Student: What chemical problem does this site pose for an antibody?

Tutor: The target, a PemK/MazF family toxin of a type II toxin-antitoxin system from Erysipelotrichaceae, mixes charged side chains with aromatic and aliphatic ones. A binder must cover the greasy parts while replacing the water around the polar ones. Every structure and binding verdict here comes from computation, not experiment.

Student: The target sequence is: MISRGDIYYADLGTRYLCEQGGVRPVVILQNNKGNAFGPTTIIAPITSQSKDKRLLPTHMSIHYRHLHQNSMILFEQIRTIDKSRLSDYICHMRKEDIKQMDLIIGVSLGLKGSKSYEL

The starting antibody Fv is: VH: QVQLVQSGAEVKKPGASVKVSCKASGFTYTINGTHWVRQAPGQRLEWMGWILPIGGITIYDAKFQGRVTITRDTSASTAYMELSSLRSEDTAVYYCARYQNVGIGGPVWGQGTLVTVSS VL: DIVMTQSPDSLAVSLGERATINCKSSQSLLTYSGSVIRLAWYQQKPGQPPKLLIYWASTRFSGVPDRFSGSGSGTDFTLTISSLQAEDVAVYYCKQSYDGTTFGGGTKVEIK

Computed backbone of the complex, before any changes:
């Protein structure tokens, strides 16, 4: 069973303009009742940032042993994917990182009460 | 029907390299990576590394970083593991393994390849 | 790095009797959000690759007889064979998949 906070490799298909594509790590964002039922899940892509680029408040740097490079989650690129796009499990995010992720998701989606100033 | 078939046993001298192949057949769900695991006589299983079929992304365990190279030939549905600078402690059975899909328990294993390193 | 420790190293059990194998992890294998325990049990017979028995600490893999059961939470896990049969003579390994993959040292089960 896939779980919220899991990191998997996923085949996101052909890149379209600024949207992340190709085979890359993704973090599972969907609640676990949703993950248990139905053919889809909700993810954010992870990219390896090789050069300093303008960081957005929706970007989250992460460091995990089984990710190859400086990894960053792009919470402005949340999307639904079919579970058949998921490949191998990599790891599960640490509790403190999931708490940070929850704050940044609120910023990305414009939720009332999100407090980006305290990231 | 679903199987991973590995190349045959090899005898090598210290300092040489070995390349073991792992051919996949019968997999319906083809995006999962190929893991490499070895087992020295009387010892525990050791995870060595992994490669995705699409994109060729590799991750190696720190113990083998610098000596192991995992590759694949997508058109032949075959993964390869090459271990260089062989030592007597590299004598082991080398296994490939691959999950059939996401969210279901366990991988399919190859039959194993005995690599013997002796002077 | 997550260290996996099995005990005992070997055990001998009479046919039809219960075999109990223990595994400890150096940290919790429970996923924070999912209540999934990233622990598996494998059986390995001489000259064969490992075969999956139990995943997620307690879920039997397809085709595994119900005499095999897994239990535990946190860092302490148990594989139980409720009535040992001749074909169960093997080495048993626990494996974590919470962060990478690490196998335990193995427990050899023999008939007494």
């Amino acid at each position: 069973m896939i779980s919220r906070g899991d990191i998997y490799y996923a085949d996101l298909g052909t890149r379209y303009l600024c949207e992340q594509g190709g085979v890359r790590p993704v973090v599972i964002l969907q609640n676990n009742k949703g993950n248990a039922f139905g053919p889809t899940t909700i993810i954010a892509p992870i990219t390896s940032q090789s050069k300093d680029k303008r960081l957005l408040p929706t970007h989250m740097s992460i460091h995990y042993r089984h990710l190859h490079q400086n990894s960053m989650i792009l919470f402005e690129q949340i999307r639904t994917i079919d579970k058949s796009r998921l490949s191998d499990y990599i790891c599960h995010m640490r509790k403190e990182d999931i708490k940070q992720m929850d704050l940044i998701i609120g910023v990305s989606l414009g939720l009332k009460g999100s407090k980006s100033y305290e990231l | 029907q679903v199987q991973l078939v590995q190349s045959g046993a090899e005898v090598k001298k210290p300092g040489a390299s070995v390349k073991v192949s792992c051919k996949a057949s019968g997999f319906t769900y083809t995006i999962n990576g190929t893991h490499w695991v070895r087992q020295a006589p009387g010892q525990r299983l050791e995870w060595m590394g992994w490669i995705l079929p699409i994109g060729g992304i590799t991750i190696y365990d720190a113990k083998f970083q610098g000596r192991v190279t995992i590759t694949r030939d997508t058109s032949a549905s075959t993964a390869y593991m090459e271990l260089s600078s062989l030592r007597s402690e590299d004598t082991a059975v080398y296994y490939c393994a691959r999950y059939q899909n996401v969210g279901i328990g366990g991988p399919v294993w190859g039959q194993g390849t005995l690599v013997t390193v002796s002077s | 790095d997550i260290v996996m420790t099995q005990s005992p190293d070997s055990l001998a059990v009479s046919l039809g009797e219960r075999a109990t194998i223990n595994c400890k992890s150096s940290q919790s294998l429970l996923t924070y959000s999912g209540s999934v325990i990233r622990l598996a049990w494998y059986q390995q017979k001489p000259g064969q690759p490992p075969k999956l028995l139990i995943y997620w600490a307690s879920t039997r893999f397809s085709g595994v007889p119900d005499r095999f059961s897994g239990s535990g939470s946190g860092t302490d896990f148990t594989l139980t064979i409720s009535s040992l049969q001749a074909e169960d003579v093997a080495v048993y390994y626990c494996k974590q998949s919470y962060d990478g993959t690490t196998f335990g040292g193995g427990t050899k089960v023999e008939i007494k």

Tutor: We mark heavy-chain residues H: and light-chain residues L:, numbering sequentially along each chain. Unprefixed residues are the target's.

Student: What does H:p.Leu52Phe do? That CDR-H2 leucine rests against Tyr9.

Tutor: Computed binding goes down sharply, and the complex has no reliable arrangement. The ring may be too bulky for this spot.

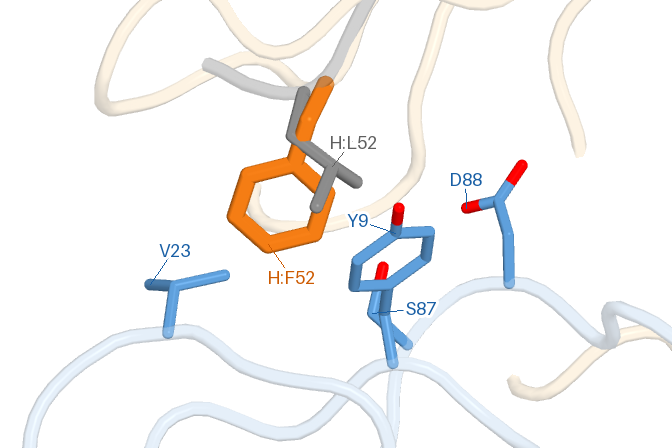
H:p.Leu52Phe near Tyr9 and Val23, with the old side chain gray, the new one orange and target residues blue. These views use one predicted model apiece and draw its polar contacts as dashes; the description keeps to bonds found in a majority of the models.

Student: And H:p.Thr58Gln, at a CDR-H2 position with no lasting target contact?

Tutor: Predicted binding is essentially unchanged. Glutamine finds no steady partner either, so we keep the starting design.

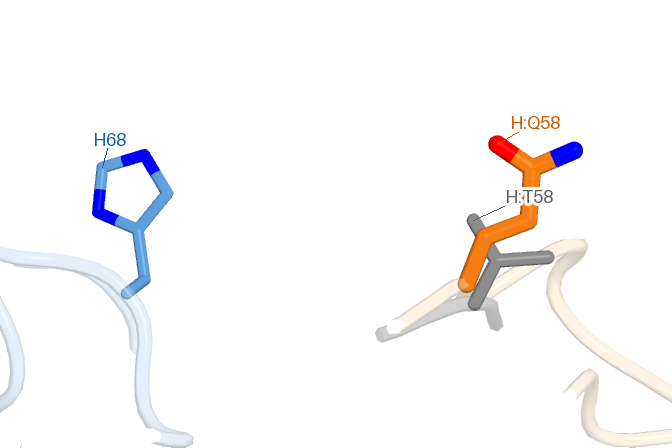
H:p.Thr58Gln, shown with His68.

Student: What about H:p.Leu52Ile, at the leucine beside Tyr9?

Tutor: That is expected to help, and it becomes the working design. Isoleucine still meets Tyr9, while H:Trp50 gains Ile90 and H:Tyr29 shifts from Ser84 to Ser87. Given the phenylalanine result, the position seems sensitive to shape, preferring a compact, branched side chain.

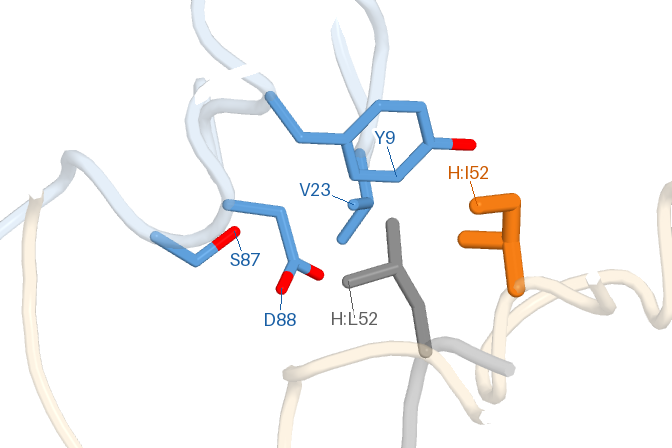
H:p.Leu52Ile among Tyr9, Val23, Ser87 and Asp88.

Student: How does H:p.Ile59Leu fare? This CDR-H2 isoleucine lies along His66, Leu67 and His68.

Tutor: It is inferior by the score. Leucine retains only His66, suggesting that moving the branch point spoils the fit along this loop.

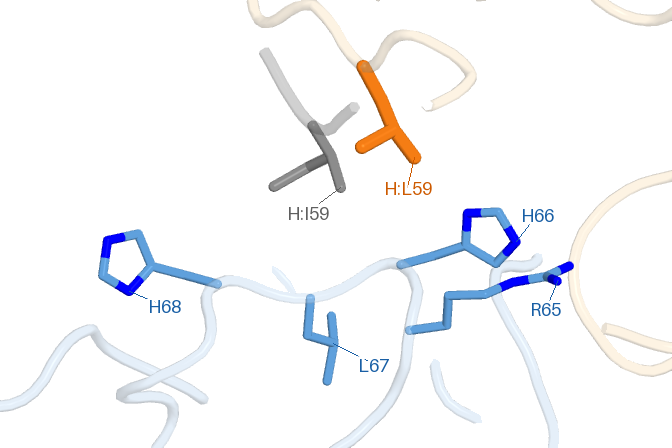
H:p.Ile59Leu beside the loop from Arg65 to His68.

Student: In CDR-H1, H:Tyr29 touches Leu86 and Ser87 and hydrogen-bonds to the backbone of Ser84 and Leu86. What follows from H:p.Tyr29Ser?

Tutor: The swap is predicted to diminish binding. Serine holds no steady contact: it has a hydroxyl, but probably lacks the reach that the ring provides.

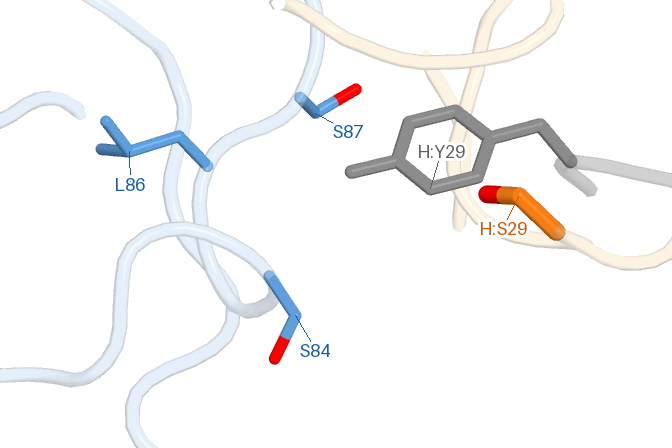
H:p.Tyr29Ser with Ser84, Leu86 and Ser87.

Student: Take L:p.Thr31His + L:p.Tyr98His. Both old residues, in CDR-L1 and CDR-L3, touch His92, and the tyrosine also hydrogen-bonds with the backbone of His92 and Met93.

Tutor: The pair is expected to hurt. L:His31 stays against His92, but L:His98 trades the tyrosine's contacts for a backbone hydrogen bond to Tyr89. That trade may be costly, though neither swap is isolated.

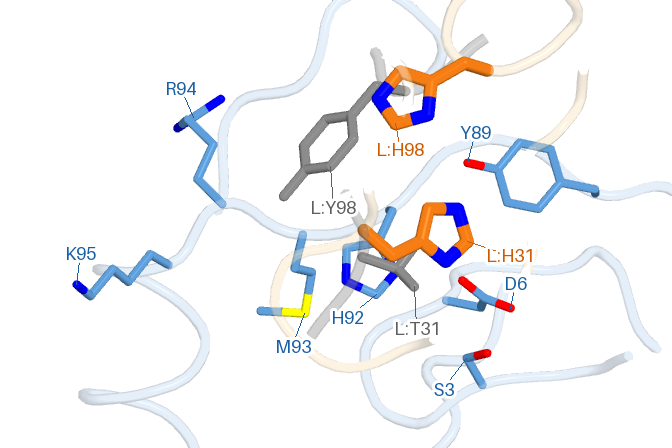
L:p.Thr31His + L:p.Tyr98His around Tyr89, His92 and Met93.

Student: And H:p.Val102Thr + L:p.Ser35Thr? The CDR-H3 valine sits against Tyr8, Leu86 and Ser87, and the CDR-L1 serine hydrogen-bonds to Asn32.

Tutor: Computed binding goes up, so both enter the working design. H:Thr102 keeps valine's neighbors, and L:Thr35 hydrogen-bonds to Ser3 instead. Threonine offers valine's shape with a hydroxyl, which may suit a partly polar surface, but either swap could be responsible.

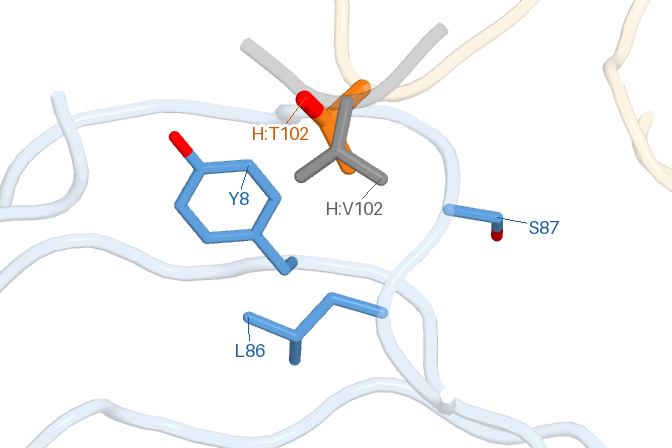
H:p.Val102Thr against Tyr8, Leu86 and Ser87.

Student: What of H:p.Tyr99His + L:p.Ser97Pro? The CDR-H3 tyrosine only grazes Asp88, and the CDR-L3 serine's backbone hydrogen-bonds to Tyr89.

Tutor: They are predicted to diminish binding greatly, leaving no trustworthy model of the complex. Proline restricts the backbone and histidine is smaller than tyrosine, so either might disturb its loop.

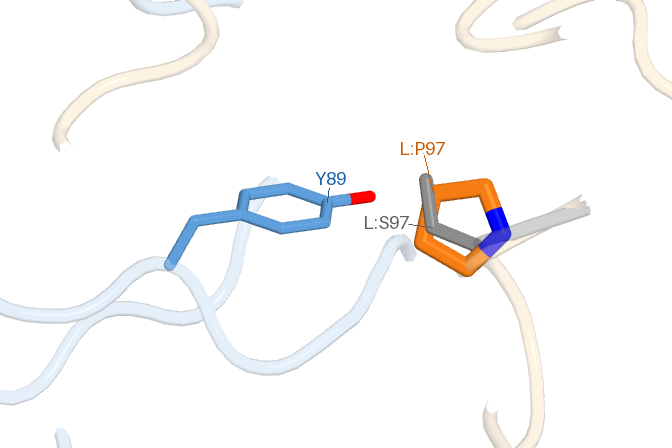
L:p.Ser97Pro next to Tyr89.

Student: Consider H:p.Ile59Leu + L:p.Trp56Asp + L:p.Ser97Ala. The isoleucine lines His66 to His68, the CDR-L2 tryptophan covers Met1, and the serine has its backbone bond to Tyr89.

Tutor: This design is far inferior by the score, and its placement on the target is uncertain. The leucine is already unfavorable alone, and putting a charge where a ring covers methionine plausibly adds to the cost.

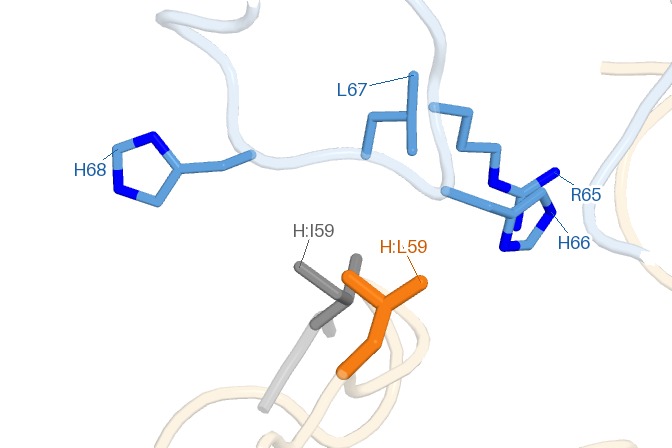
H:p.Ile59Leu with Arg65, His66, Leu67 and His68.

Student: How about L:p.Tyr32Ala + L:p.Gly100Ile? The CDR-L1 tyrosine leans on Lys95 and Ile98, with a backbone bond to His92. The CDR-L3 glycine just brushes Arg65 and His66.

Tutor: Computed binding goes down steeply. L:Ala32 keeps the His92 bond but loses Lys95 and Ile98. L:Ile100 meets His66, while H:Ile59 loses Leu67 and His68. Lost nonpolar cover and crowding at the histidine loop are both possible causes.

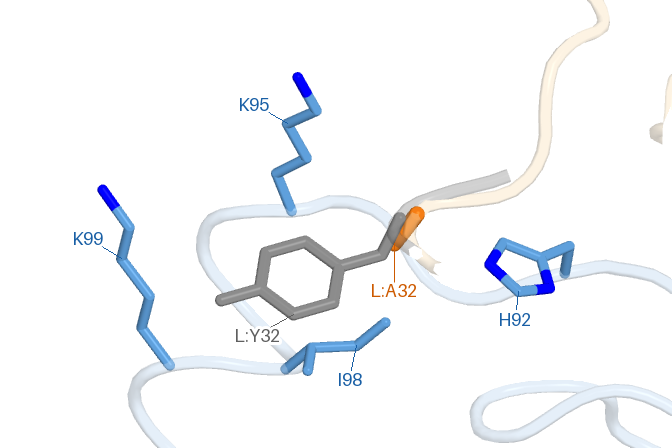
L:p.Tyr32Ala with His92, Lys95, Ile98 and Lys99.

Student: And H:p.Gly33Ala, where the CDR-H1 backbone hydrogen-bonds to Asp88?

Tutor: It is expected to hurt badly. The bond survives and alanine now presses against Asp88, while H:Asn32 loses its contact there. The methyl may crowd the aspartate in this arrangement.

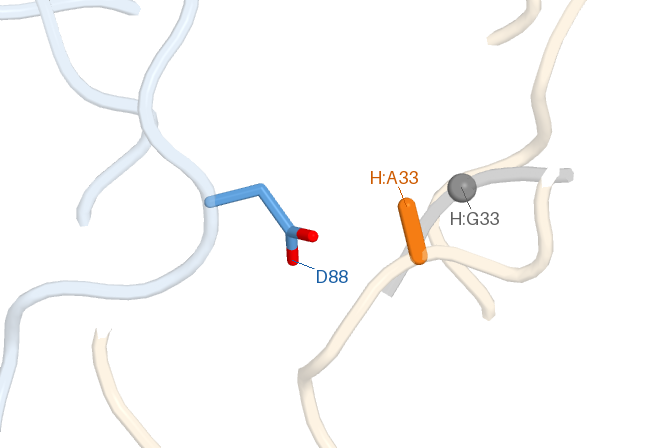
H:p.Gly33Ala beside Asp88.

Student: What about H:p.Gly33Ala + H:p.Ile54Lys + L:p.Tyr98Glu? The glycine bonds to Asp88, the CDR-H2 isoleucine touches Val23, and the tyrosine engages His92 and Met93.

Tutor: Together they are predicted to boost binding, and all three join the working design. H:Lys54 keeps Val23 and adds a salt bridge to Asp11, a natural pairing for a long carbon chain with a charged tip. L:Glu98 hydrogen-bonds to Tyr89 and the His92 backbone. H:Ala33 keeps its bond without pressing on Asp88, so its effect seems to depend on context. No single swap can take the credit.

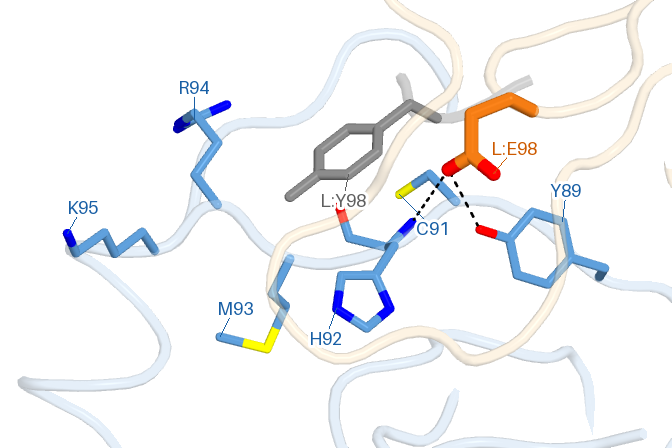
L:p.Tyr98Glu with Tyr89, His92 and Met93.

Student: Does H:p.Asn32Leu matter? That CDR-H1 asparagine now hydrogen-bonds to Asp88.

Tutor: Computed binding holds about level, so the asparagine stays. Leucine settles against Ser87 instead, perhaps offsetting the lost bond.

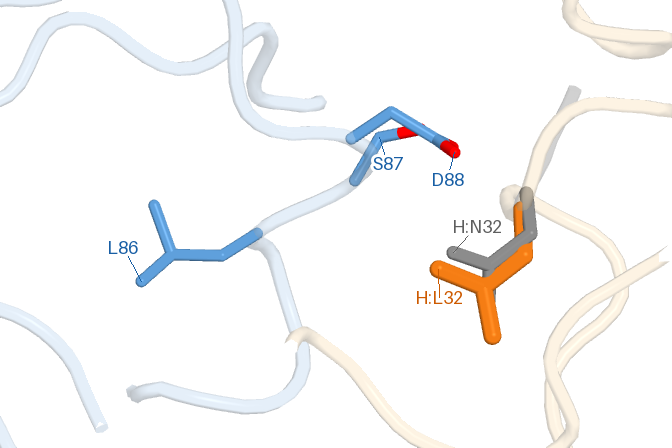
H:p.Asn32Leu near Leu86, Ser87 and Asp88.

Student: And H:p.Tyr99Ala, at the tyrosine that skims Asp88?

Tutor: Predicted binding goes down drastically, with no dependable binding geometry. So faint a contact does not explain that. Since the design with histidine here also loses its placement, the tyrosine may support the antibody's own loops.

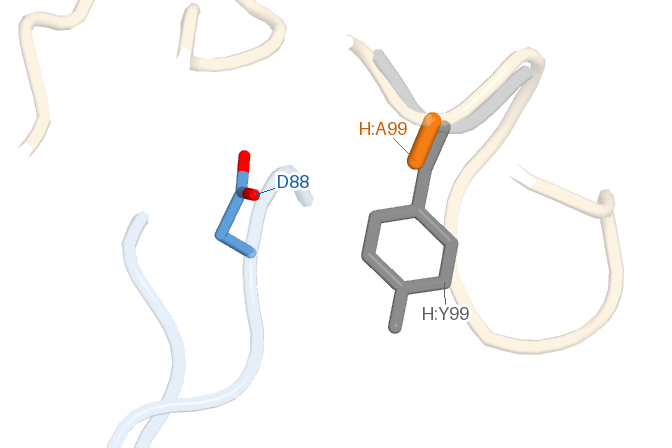
H:p.Tyr99Ala, shown with Asp88.

Student: What happens with H:p.Ile31Leu + H:p.Ile57Val + L:p.Glu98Tyr? H:Ile31 in CDR-H1 spans Arg85 to Ser87, with a backbone bond to Ser87. H:Ile57 in CDR-H2 covers Tyr9 and Val23, and the glutamate bonds to Tyr89 and His92.

Tutor: By the score, it is markedly inferior. H:Leu31 moves to Asp11, H:Val57 hardly reaches Tyr9, and L:Tyr98 returns to His92 without holding Tyr89. H:His35 also loses its bond to Asp88. A loosened heavy-chain grip is plausible, but the effects cannot be separated.

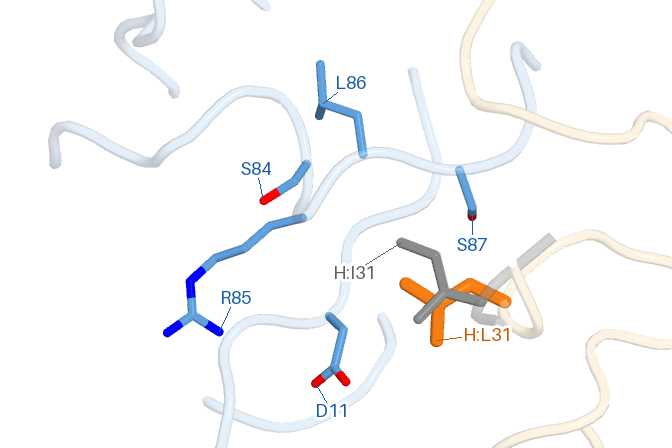
H:p.Ile31Leu with Asp11, Arg85, Leu86 and Ser87.

Student: Which design is best overall?

Tutor: The one carrying H:p.Gly33Ala + H:p.Leu52Ile + H:p.Ile54Lys + H:p.Val102Thr + L:p.Ser35Thr + L:p.Tyr98Glu. Its predicted binding is far better than the start's, with moderate confidence in the interface.

Its sequence is: VH: QVQLVQSGAEVKKPGASVKVSCKASGFTYTINATHWVRQAPGQRLEWMGWIIPKGGITIYDAKFQGRVTITRDTSASTAYMELSSLRSEDTAVYYCARYQNTGIGGPVWGQGTLVTVSS VL: DIVMTQSPDSLAVSLGERATINCKSSQSLLTYSGTVIRLAWYQQKPGQPPKLLIYWASTRFSGVPDRFSGSGSGTDFTLTISSLQAEDVAVYYCKQSEDGTTFGGGTKVEIK

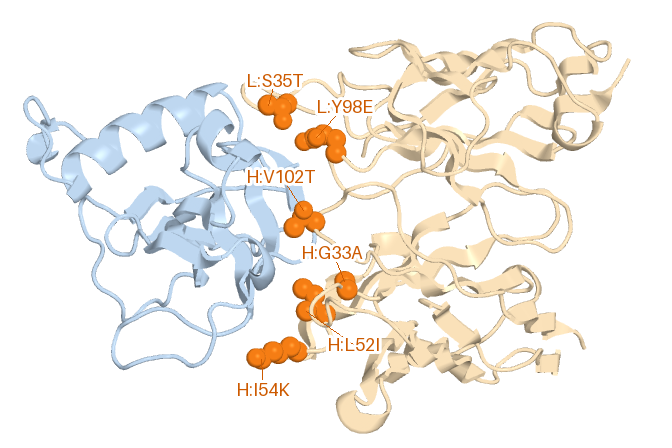
The whole final complex, with the target pale blue, the binder pale orange and side chains that differ from the start as orange spheres.

Student: So what does this target want from a binder?

Tutor: The predictions favor isoleucines at H:52 and H:57 over Tyr9 and Val23, and at H:31 along Arg85 to Ser87. They favor keeping H:Ile59, H:Tyr29 and H:Tyr99, with rings at L:32 against Lys95 and Ile98 and at L:56 against Met1.

Around these, the favored design supplies polar partners: H:His35 and the H:33 backbone for Asp88, H:Lys54 for Asp11, L:Arg38 for Asp6, L:Glu98 for Tyr89, L:Thr35 for Ser3 and H:Thr102 for Tyr8. Many of these preferences rest on combined swaps or modelled contacts alone.

The predictions argue against a bulky ring at H:52, leucine at H:59, shrinking the tyrosines at H:29 or H:99, and introducing alanine at H:33 on its own.